Q: The target is a deaminase, with this sequence: MASKPRSSGDSSLVRQVIKTDAAPAAVGPYAQGVSANGFVFSAGQLPIDPSSGTIPATVAGQTKQSLDNVAAVLAAGGATMNTVVKTTVFLKNMNDFSAMNAVYEKYFEAGNAPARSTVEVARLPRDVLVEIEAIALVEKA

The starting binder is this nanobody: QLQLVESGGGLVQAGGSMRLSCAASRNIKYTEMGWHRQAPGKQRELVAKIFLDWTKYADSVKGRFTISRDNTKNTVYLQMNSLKVEDTAVYYCAAIRQALGDYYWGQGTQVTVSS

A model of the two together, with the target as the first chain:
């Protein structure tokens, strides 16, 4: 076998499981993220600090931690927050929208913000206040 | 492509301190960066990693080494305190993106700790 196709440069078309220790480990039947067809899909990110396992007490702290975890999964898949095309924000209480949004806007400029859905849910895992997922484009090398 | 250049290595007395620098050729804000080392006759091993505010350290260096970065200079640092003879190694800066198979390594900088 004289040659072997390099997968890294063009592997964005191939479905690949994304793993990183810079985000909370997957503790169930899911991947932290999956890439395919030039996109990276993050799992919903609970606001767990991957170093300590702790969860910030406030909505603002949880929003920051959830988004930092999203950023880690995206980076492991070859994307960045700058190439996000869609987010979904799950809130335990819609009254927390303004507190969430104040942190969220620091990650996305108005002229380059992704599409977003924000929804109130009956309950989130670990009874957290915020969970966020994202879809992003793989950046060209 | 991403290029990494280490500096700051040299000879240091046991118990002393040294700071390594790694200059990247492009923006590293959303890139997981790390330091690895290879002692003579041993396999290369992880020393520390950093992504945004998250860091991870090898057990052998916890409490003595600190990884940090300056995104405005596209530079990652390794502050090494309380150095021991067993810290003697070539230290490599790395950008590791396992999902894409992209591995970028610097050329390495020698750290020698004398007793």
């Amino acid at each position: 076998m004289a040659s072997k196709p390099r997968s890294s440069g063009d592997s964005s078309l191939v479905r690949q499981v994304i793993k990183t220790d810079a985000a909370p480990a997957a503790v169930g039947p899911y991947a932290q993220g999956v890439s395919a067809n030039g996109f990276v899909f993050s799992a919903g990110q609970l606001p767990i600090d991957p170093s300590s396992g702790t969860i910030p007490a406030t909505v603002a702290g949880q929003t920051k931690q959830s988004l930092d975890n999203v950023a880690a999964v995206l980076a492991a898949g070859g994307a960045t927050m700058n190439t996000v095309v869609k987010t979904t924000v799950f809130l335990k209480n819609m009254n927390d929208f303004s507190a969430m949004n104040a942190v969220y806007e620091k990650y996305f400029e108005a002229g380059n913000a992704p599409a977003r859905s924000t929804v109130e849910v009956a309950r989130l895992p670990r009874d957290v206040l915020v969970e966020i997922e994202a879809i992003a484009l793989v950046e060209k090398a | 492509q991403l290029q990494l250049v280490e500096s700051g290595g040299g000879l240091v007395q046991a118990g002393g301190s040294m700071r390594l620098s790694c200059a990247a050729s492009r923006n590293i804000k959303y890139t997981e960066m790390g330091w690895h080392r290879q002692a003579p006759g041993k396999q290369r091993e992880l020393v520390a990693k950093i992504f945004l505010d998250w860091t991870k350290y090898a057990d052998s260096v916890k409490g003595r080494f600190t990884i940090s970065r300056d995104n405005t200079k596209n530079t990652v640092y390794l502050q090494m305190n309380s150095l021991k003879v067993e810290d003697t190694a070539v230290y490599y800066c790395a950008a590791i993106r396992q999902a894409l198979g992209d591995y970028y390594w610097g050329q390495g900088t020698q750290v020698t700790v004398s007793s």

How does it sit on the target?

A: Every structure and every effect on binding here comes from computation, not experiment. Residues are numbered sequentially along each chain, without an antibody scheme.

In the binder's CDR2, F51 lies against target A22, A71, A72 and A75, and L52 against target D68. Binder W54 covers target D21, A22 and P50, with hydrogen bonds to S51 and the D21 backbone. Binder K49 and K56 form salt bridges with target D21, and binder D53 with target K64. Like charges also meet: binder E32 is near target D21, and binder D53 near target D68. In CDR1, Y30 rests on target T80 and M81, while CDR3's A99 and L100 meet target G77 and G78.

Q: Would F51Y leave the nanobody binding any differently?

A: Yes, far more weakly, by prediction. The mutant has no reliable pose. Phenylalanine faces four target alanines, which plausibly offer an added hydroxyl little room and no polar side chain to pair with. The starting design remains the current lead.

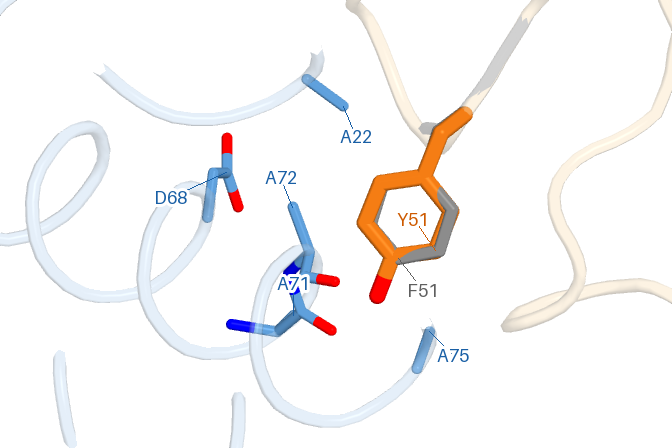
F51Y is overlaid on the earlier pose, with the old side chain gray, the new one orange, and target A22, D68, A71, A72 and A75 blue. Dashes in these pictures mark polar contacts in a single prediction; the description keeps to bonds found in a majority of the models.

Q: Do Y30F, D53S and Q98N together improve the fit?

A: No, predicted binding worsens sharply, and the binder cannot be placed with confidence. Binder Y30 loses its hydroxyl and D53 the charge that pairs with target K64, while binder Q98 has no steady contact to lose. The salt bridge may matter, but the three effects are inseparable.

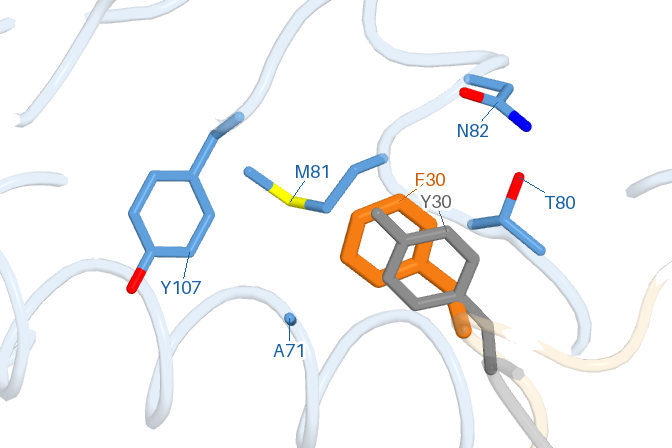
Y30F is shown with target T80, M81, N82 and Y107.

Q: Take the mutant with E32D, L52N and R97Q. Does binding drop?

A: Yes, it is predicted to drop steeply, leaving no dependable pose. Binder position 32 stays acidic, so any repulsion from target D21 may persist. The leucine lying on target D68 turns polar, and the arginine grazing target G78 loses its charge. Any of these could contribute.

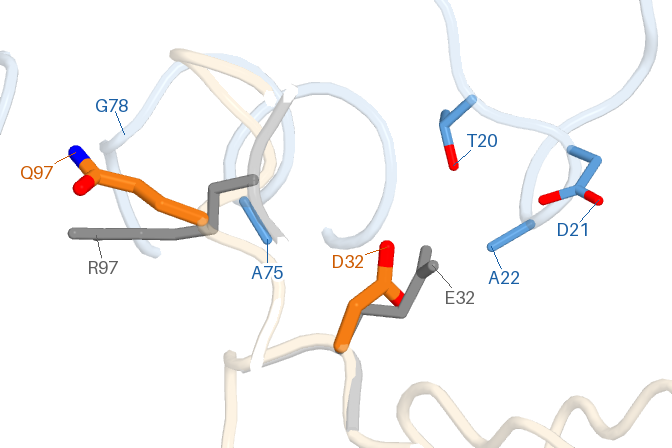
R97Q and E32D are overlaid on the earlier pose, with target T20, D21, A75 and G78.

Q: Before R26S with D53N and T55V goes on an order sheet, does it hurt binding?

A: Yes, modelled binding suffers, and the pose is uncertain. In the current lead, R26 and T55 only brush target A141 and S51, respectively. That makes neutralizing binder D53, the partner of target K64, the likeliest cause, though an unproven one.

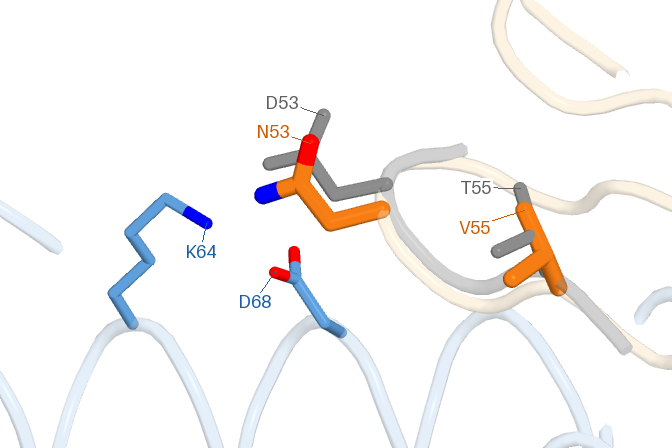
D53N and T55V are shown with target K64 and D68.

Q: Do Y30H and L52M do anything to binding at all?

A: Yes, they are expected to weaken it greatly. Histidine offers target T80 and M81 a smaller, more polar ring, and methionine is more flexible than the leucine against target D68. Poorer packing is a reasonable guess, but there is no trustworthy pose to confirm it.

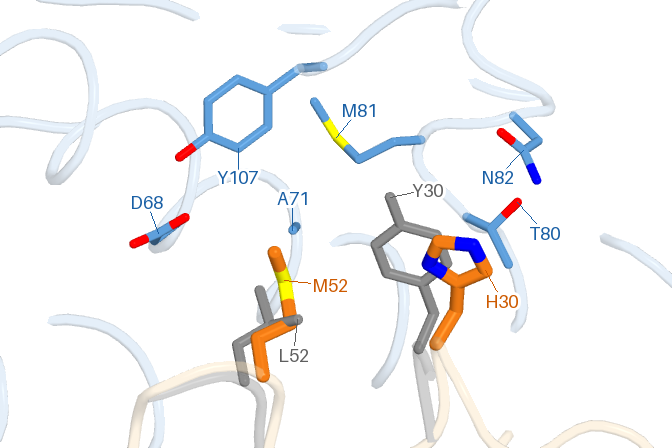
Y30H and L52M are shown with target D68, T80, M81 and Y107.

Q: Would F51I bind any differently from the current lead?

A: Yes, more strongly in the prediction, and it becomes the current lead. Isoleucine packs against only A72 of the four target alanines, and the binder shifts. Its Y30 now meets target Y107 and hydrogen-bonds to that backbone, its E32 moves away from target D21, and its W54 leaves target P50. Given the tyrosine result, a smaller nonpolar side chain seems to let the binder settle better against this helix.

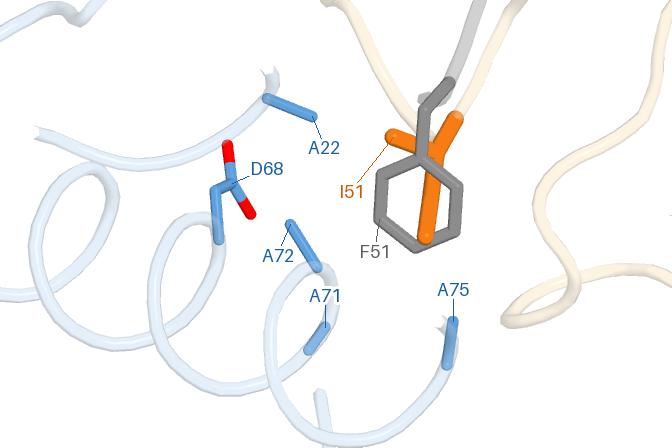
F51I is shown with target A22, A71, A72 and A75.

Q: Do K29R and D102M improve complementarity?

A: Yes, computed binding improves, and both join F51I in the current lead. Where lysine only skims target K106, arginine hydrogen-bonds to its backbone. Binder position 102 trades a faint touch on target S11 for one on A141. Elsewhere, binder W54 gains packing on target P50 and a hydrogen bond to the D21 backbone, and binder R97 bonds to the backbone of target G78. The added hydrogen bonds may explain the gain, though neither mutation is tested alone.

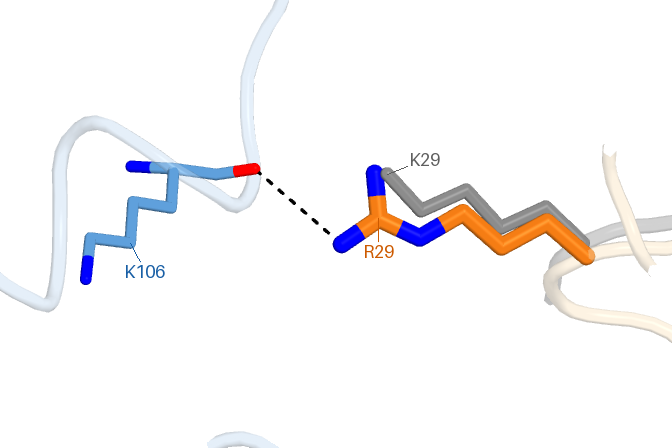
K29R is shown with target K106.

Q: With K56G, I96L and Y104I, does binding fall?

A: Yes, the predicted fall is large, and no convincing pose emerges. Glycine cannot keep the salt bridge to target D21, and Y104I removes the ring resting on target A141. Binder I96 barely reaches target A75, so the other two changes are the more obvious suspects.

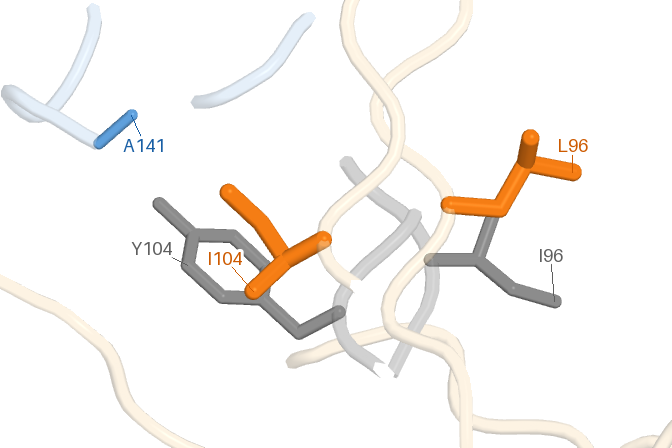
Y104I and I96L are shown with target A141.

Q: Would ordering E32L, Q98E and M102D together cost any binding?

A: No, they are predicted to help, and this mutant becomes the current lead. Binder Q98 only grazes target K19 and A76, whereas E98 packs against target T20 and A76, hydrogen-bonds to T20 and pairs backbone to backbone with A76. Binder L32 just touches target A75, and position 102 returns to aspartate, with no steady contact. Binder A99 moves from target G77 to I18.

The closer CDR3 fit may outweigh the costs: binder E98 sits near the like charge of target D21, and binder W54 and R97 lose their bonds to the backbones of target D21 and G78. No single mutation can take the credit.

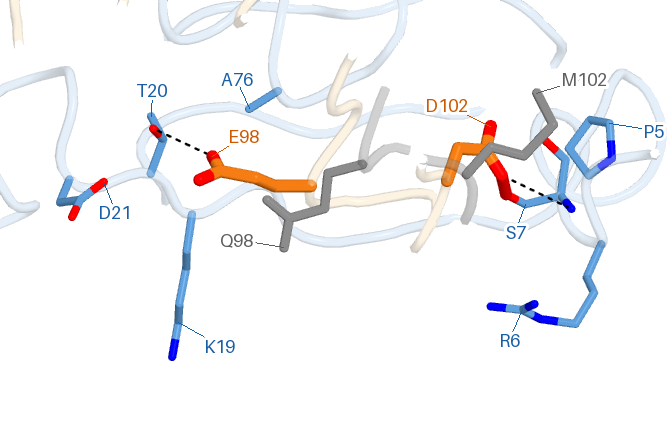
Q98E and M102D are shown with target residues including K19, T20, D21 and A76.

Q: Do R29Y, L100T and D102R have any effect?

A: Yes, they weaken predicted binding. Binder Y29 loses arginine's hydrogen bond to the backbone of target K106. Leucine's packing on target G77 gives way to threonine's light touch on Q16, and binder position 102 still has no steady partner. The two lost contacts probably account for the decline.

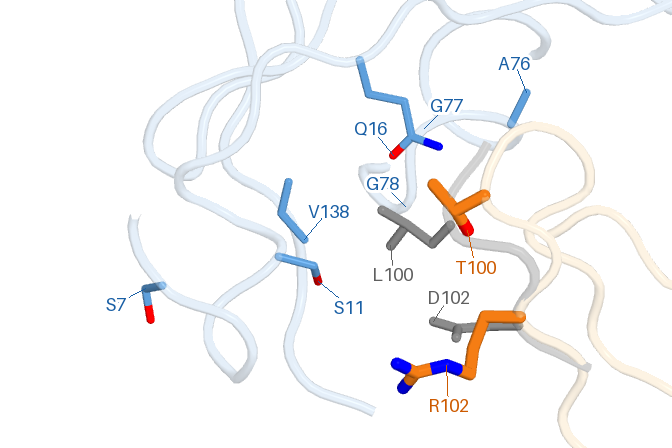
L100T and D102R are shown with target residues including Q16, G77 and G78.

Q: Would T55H change how tightly the nanobody binds?

A: No, modelled binding is essentially the same. Either side chain only brushes target S51, suggesting a peripheral position, although binder E98 does lose its packing on target T20. The current lead keeps threonine.

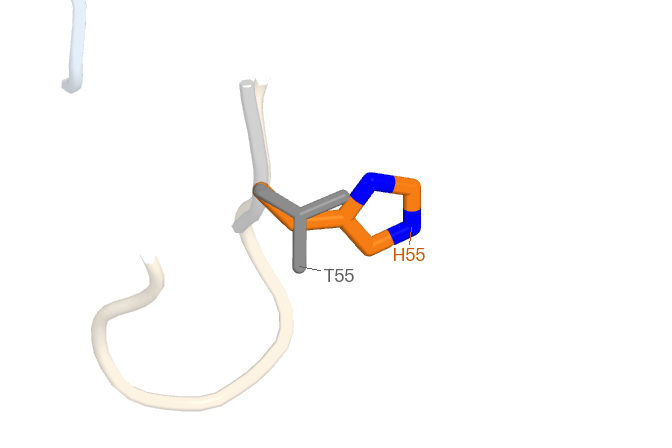
T55H is shown with no target residue close enough to draw.

Q: Do D53W and Y104E make a better interface?

A: No, predicted binding is much worse. Tryptophan lies against target K64 but gives up the salt bridge, and glutamate hardly reaches target A141, where tyrosine packs. Removing the like charge near target D68 apparently does not make up for these losses.

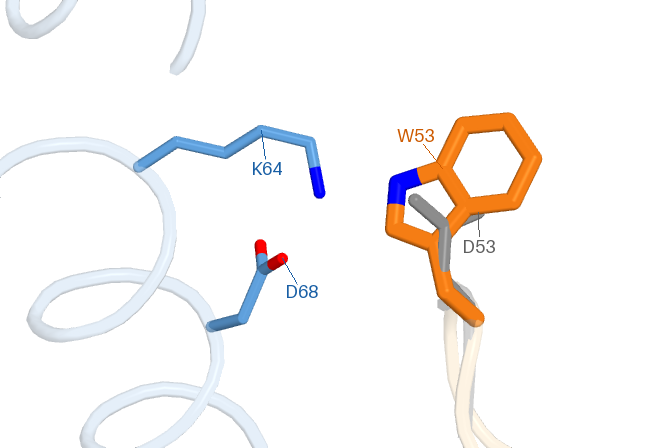
D53W is shown with target K64 and D68.

Q: Consider Y30K, R97Y and D102E. Does binding drop?

A: Yes, computed binding drops heavily, with no reliable pose. In the current lead, Y30 nestles against target T80, M81, N82 and Y107 and bonds to the Y107 backbone, a role that flexible, charged lysine probably fills poorly. Binder R97 also has contacts at stake, lying on target G78 and bonding to the E139 backbone, while binder D102 has no steady ones.

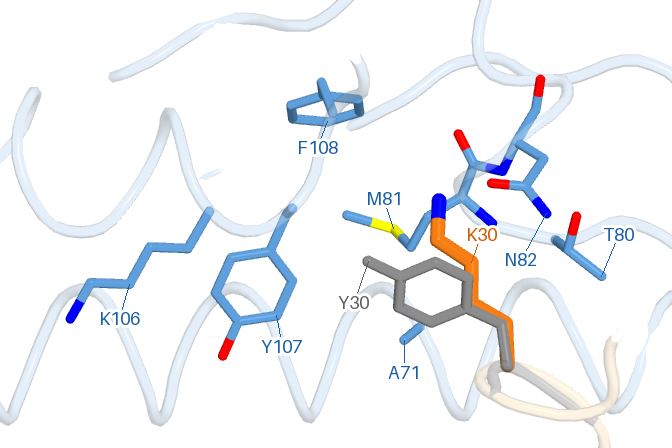
Y30K is overlaid on the earlier pose, with target T80, M81, N82 and Y107.

Q: If W54R goes on the order sheet, does binding suffer?

A: Yes, it is expected to suffer. Tryptophan covers target D21, A22 and P50 and hydrogen-bonds to S51. Arginine keeps target P50, adds packing on D68 and N69, and hydrogen-bonds to N69 and the backbones of A22 and D68. Binder K56 gains packing on target D21, while binder E98 loses it on target T20. These contacts do not readily explain the decline; perhaps a broad ring suits this loop surface better.

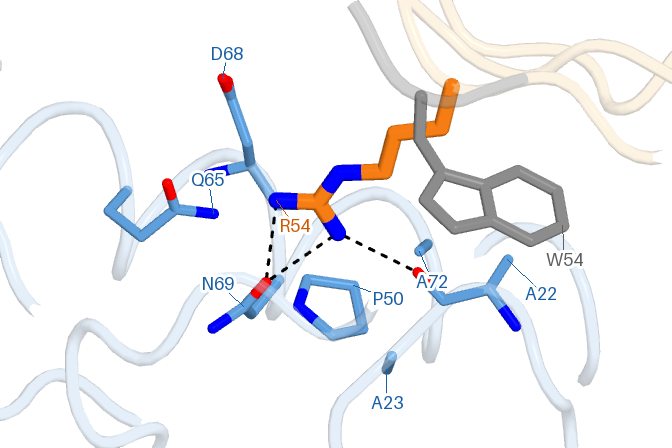
W54R is shown with target A22, P50, D68 and N69.

Q: Do Y30S, L52R and A99Y alter binding at all?

A: Yes, they weaken it severely in the prediction, and the pose is unresolved. Serine removes the ring against target T80, M81, N82 and Y107, and arginine replaces the leucine on target D68. Tyrosine may crowd the spot where binder A99 meets target I18 and pairs with the A76 backbone. Their separate effects are unknown.

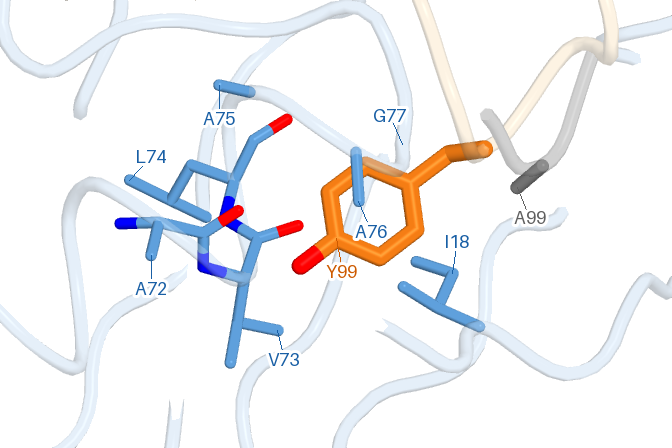
A99Y is overlaid on the earlier pose, with target I18, A75, A76 and G77.

Q: Which design comes out best overall?

A: The one carrying K29R, E32L, F51I and Q98E. It is predicted to bind far better than the start, with a confidently modelled interface.

Its sequence is: QLQLVESGGGLVQAGGSMRLSCAASRNIRYTLMGWHRQAPGKQRELVAKIILDWTKYADSVKGRFTISRDNTKNTVYLQMNSLKVEDTAVYYCAAIREALGDYYWGQGTQVTVSS

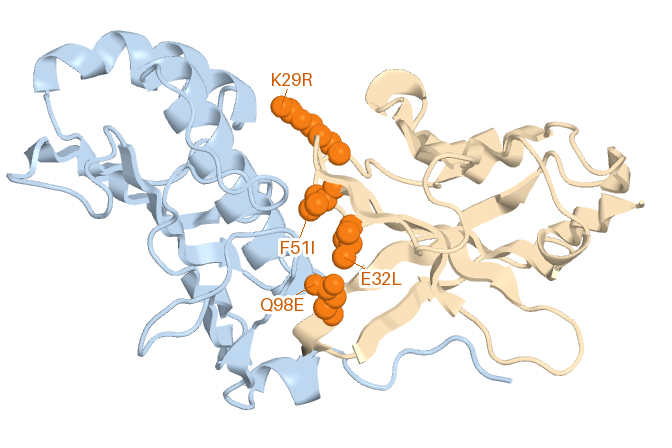
The final complex shows the target in pale blue and the binder in pale orange, with side chains that differ from the start as orange spheres.

Q: What does this target want from a binder?

A: The predictions favor a compact nonpolar isoleucine at binder position 51, against the target's alanine-rich helix, and tryptophan over arginine at 54. Single mutations support both, and suggest some freedom at 55.

The rest is inferred from contacts and combined mutations. The favored binder keeps lysines at 49 and 56 for target D21, aspartate at 53 for target K64, tyrosines at 30 and 104, and leucines at 52 and 100 for packing. Its arginines at 29 and 97 hydrogen-bond to the target backbone, while glutamate at 98 and a small alanine at 99 hold CDR3 close to target I18, T20 and A76. The predictions argue against tyrosine at binder position 51 and, less directly, against replacing binder Y30, giving up the salt bridges or adding bulk at 99.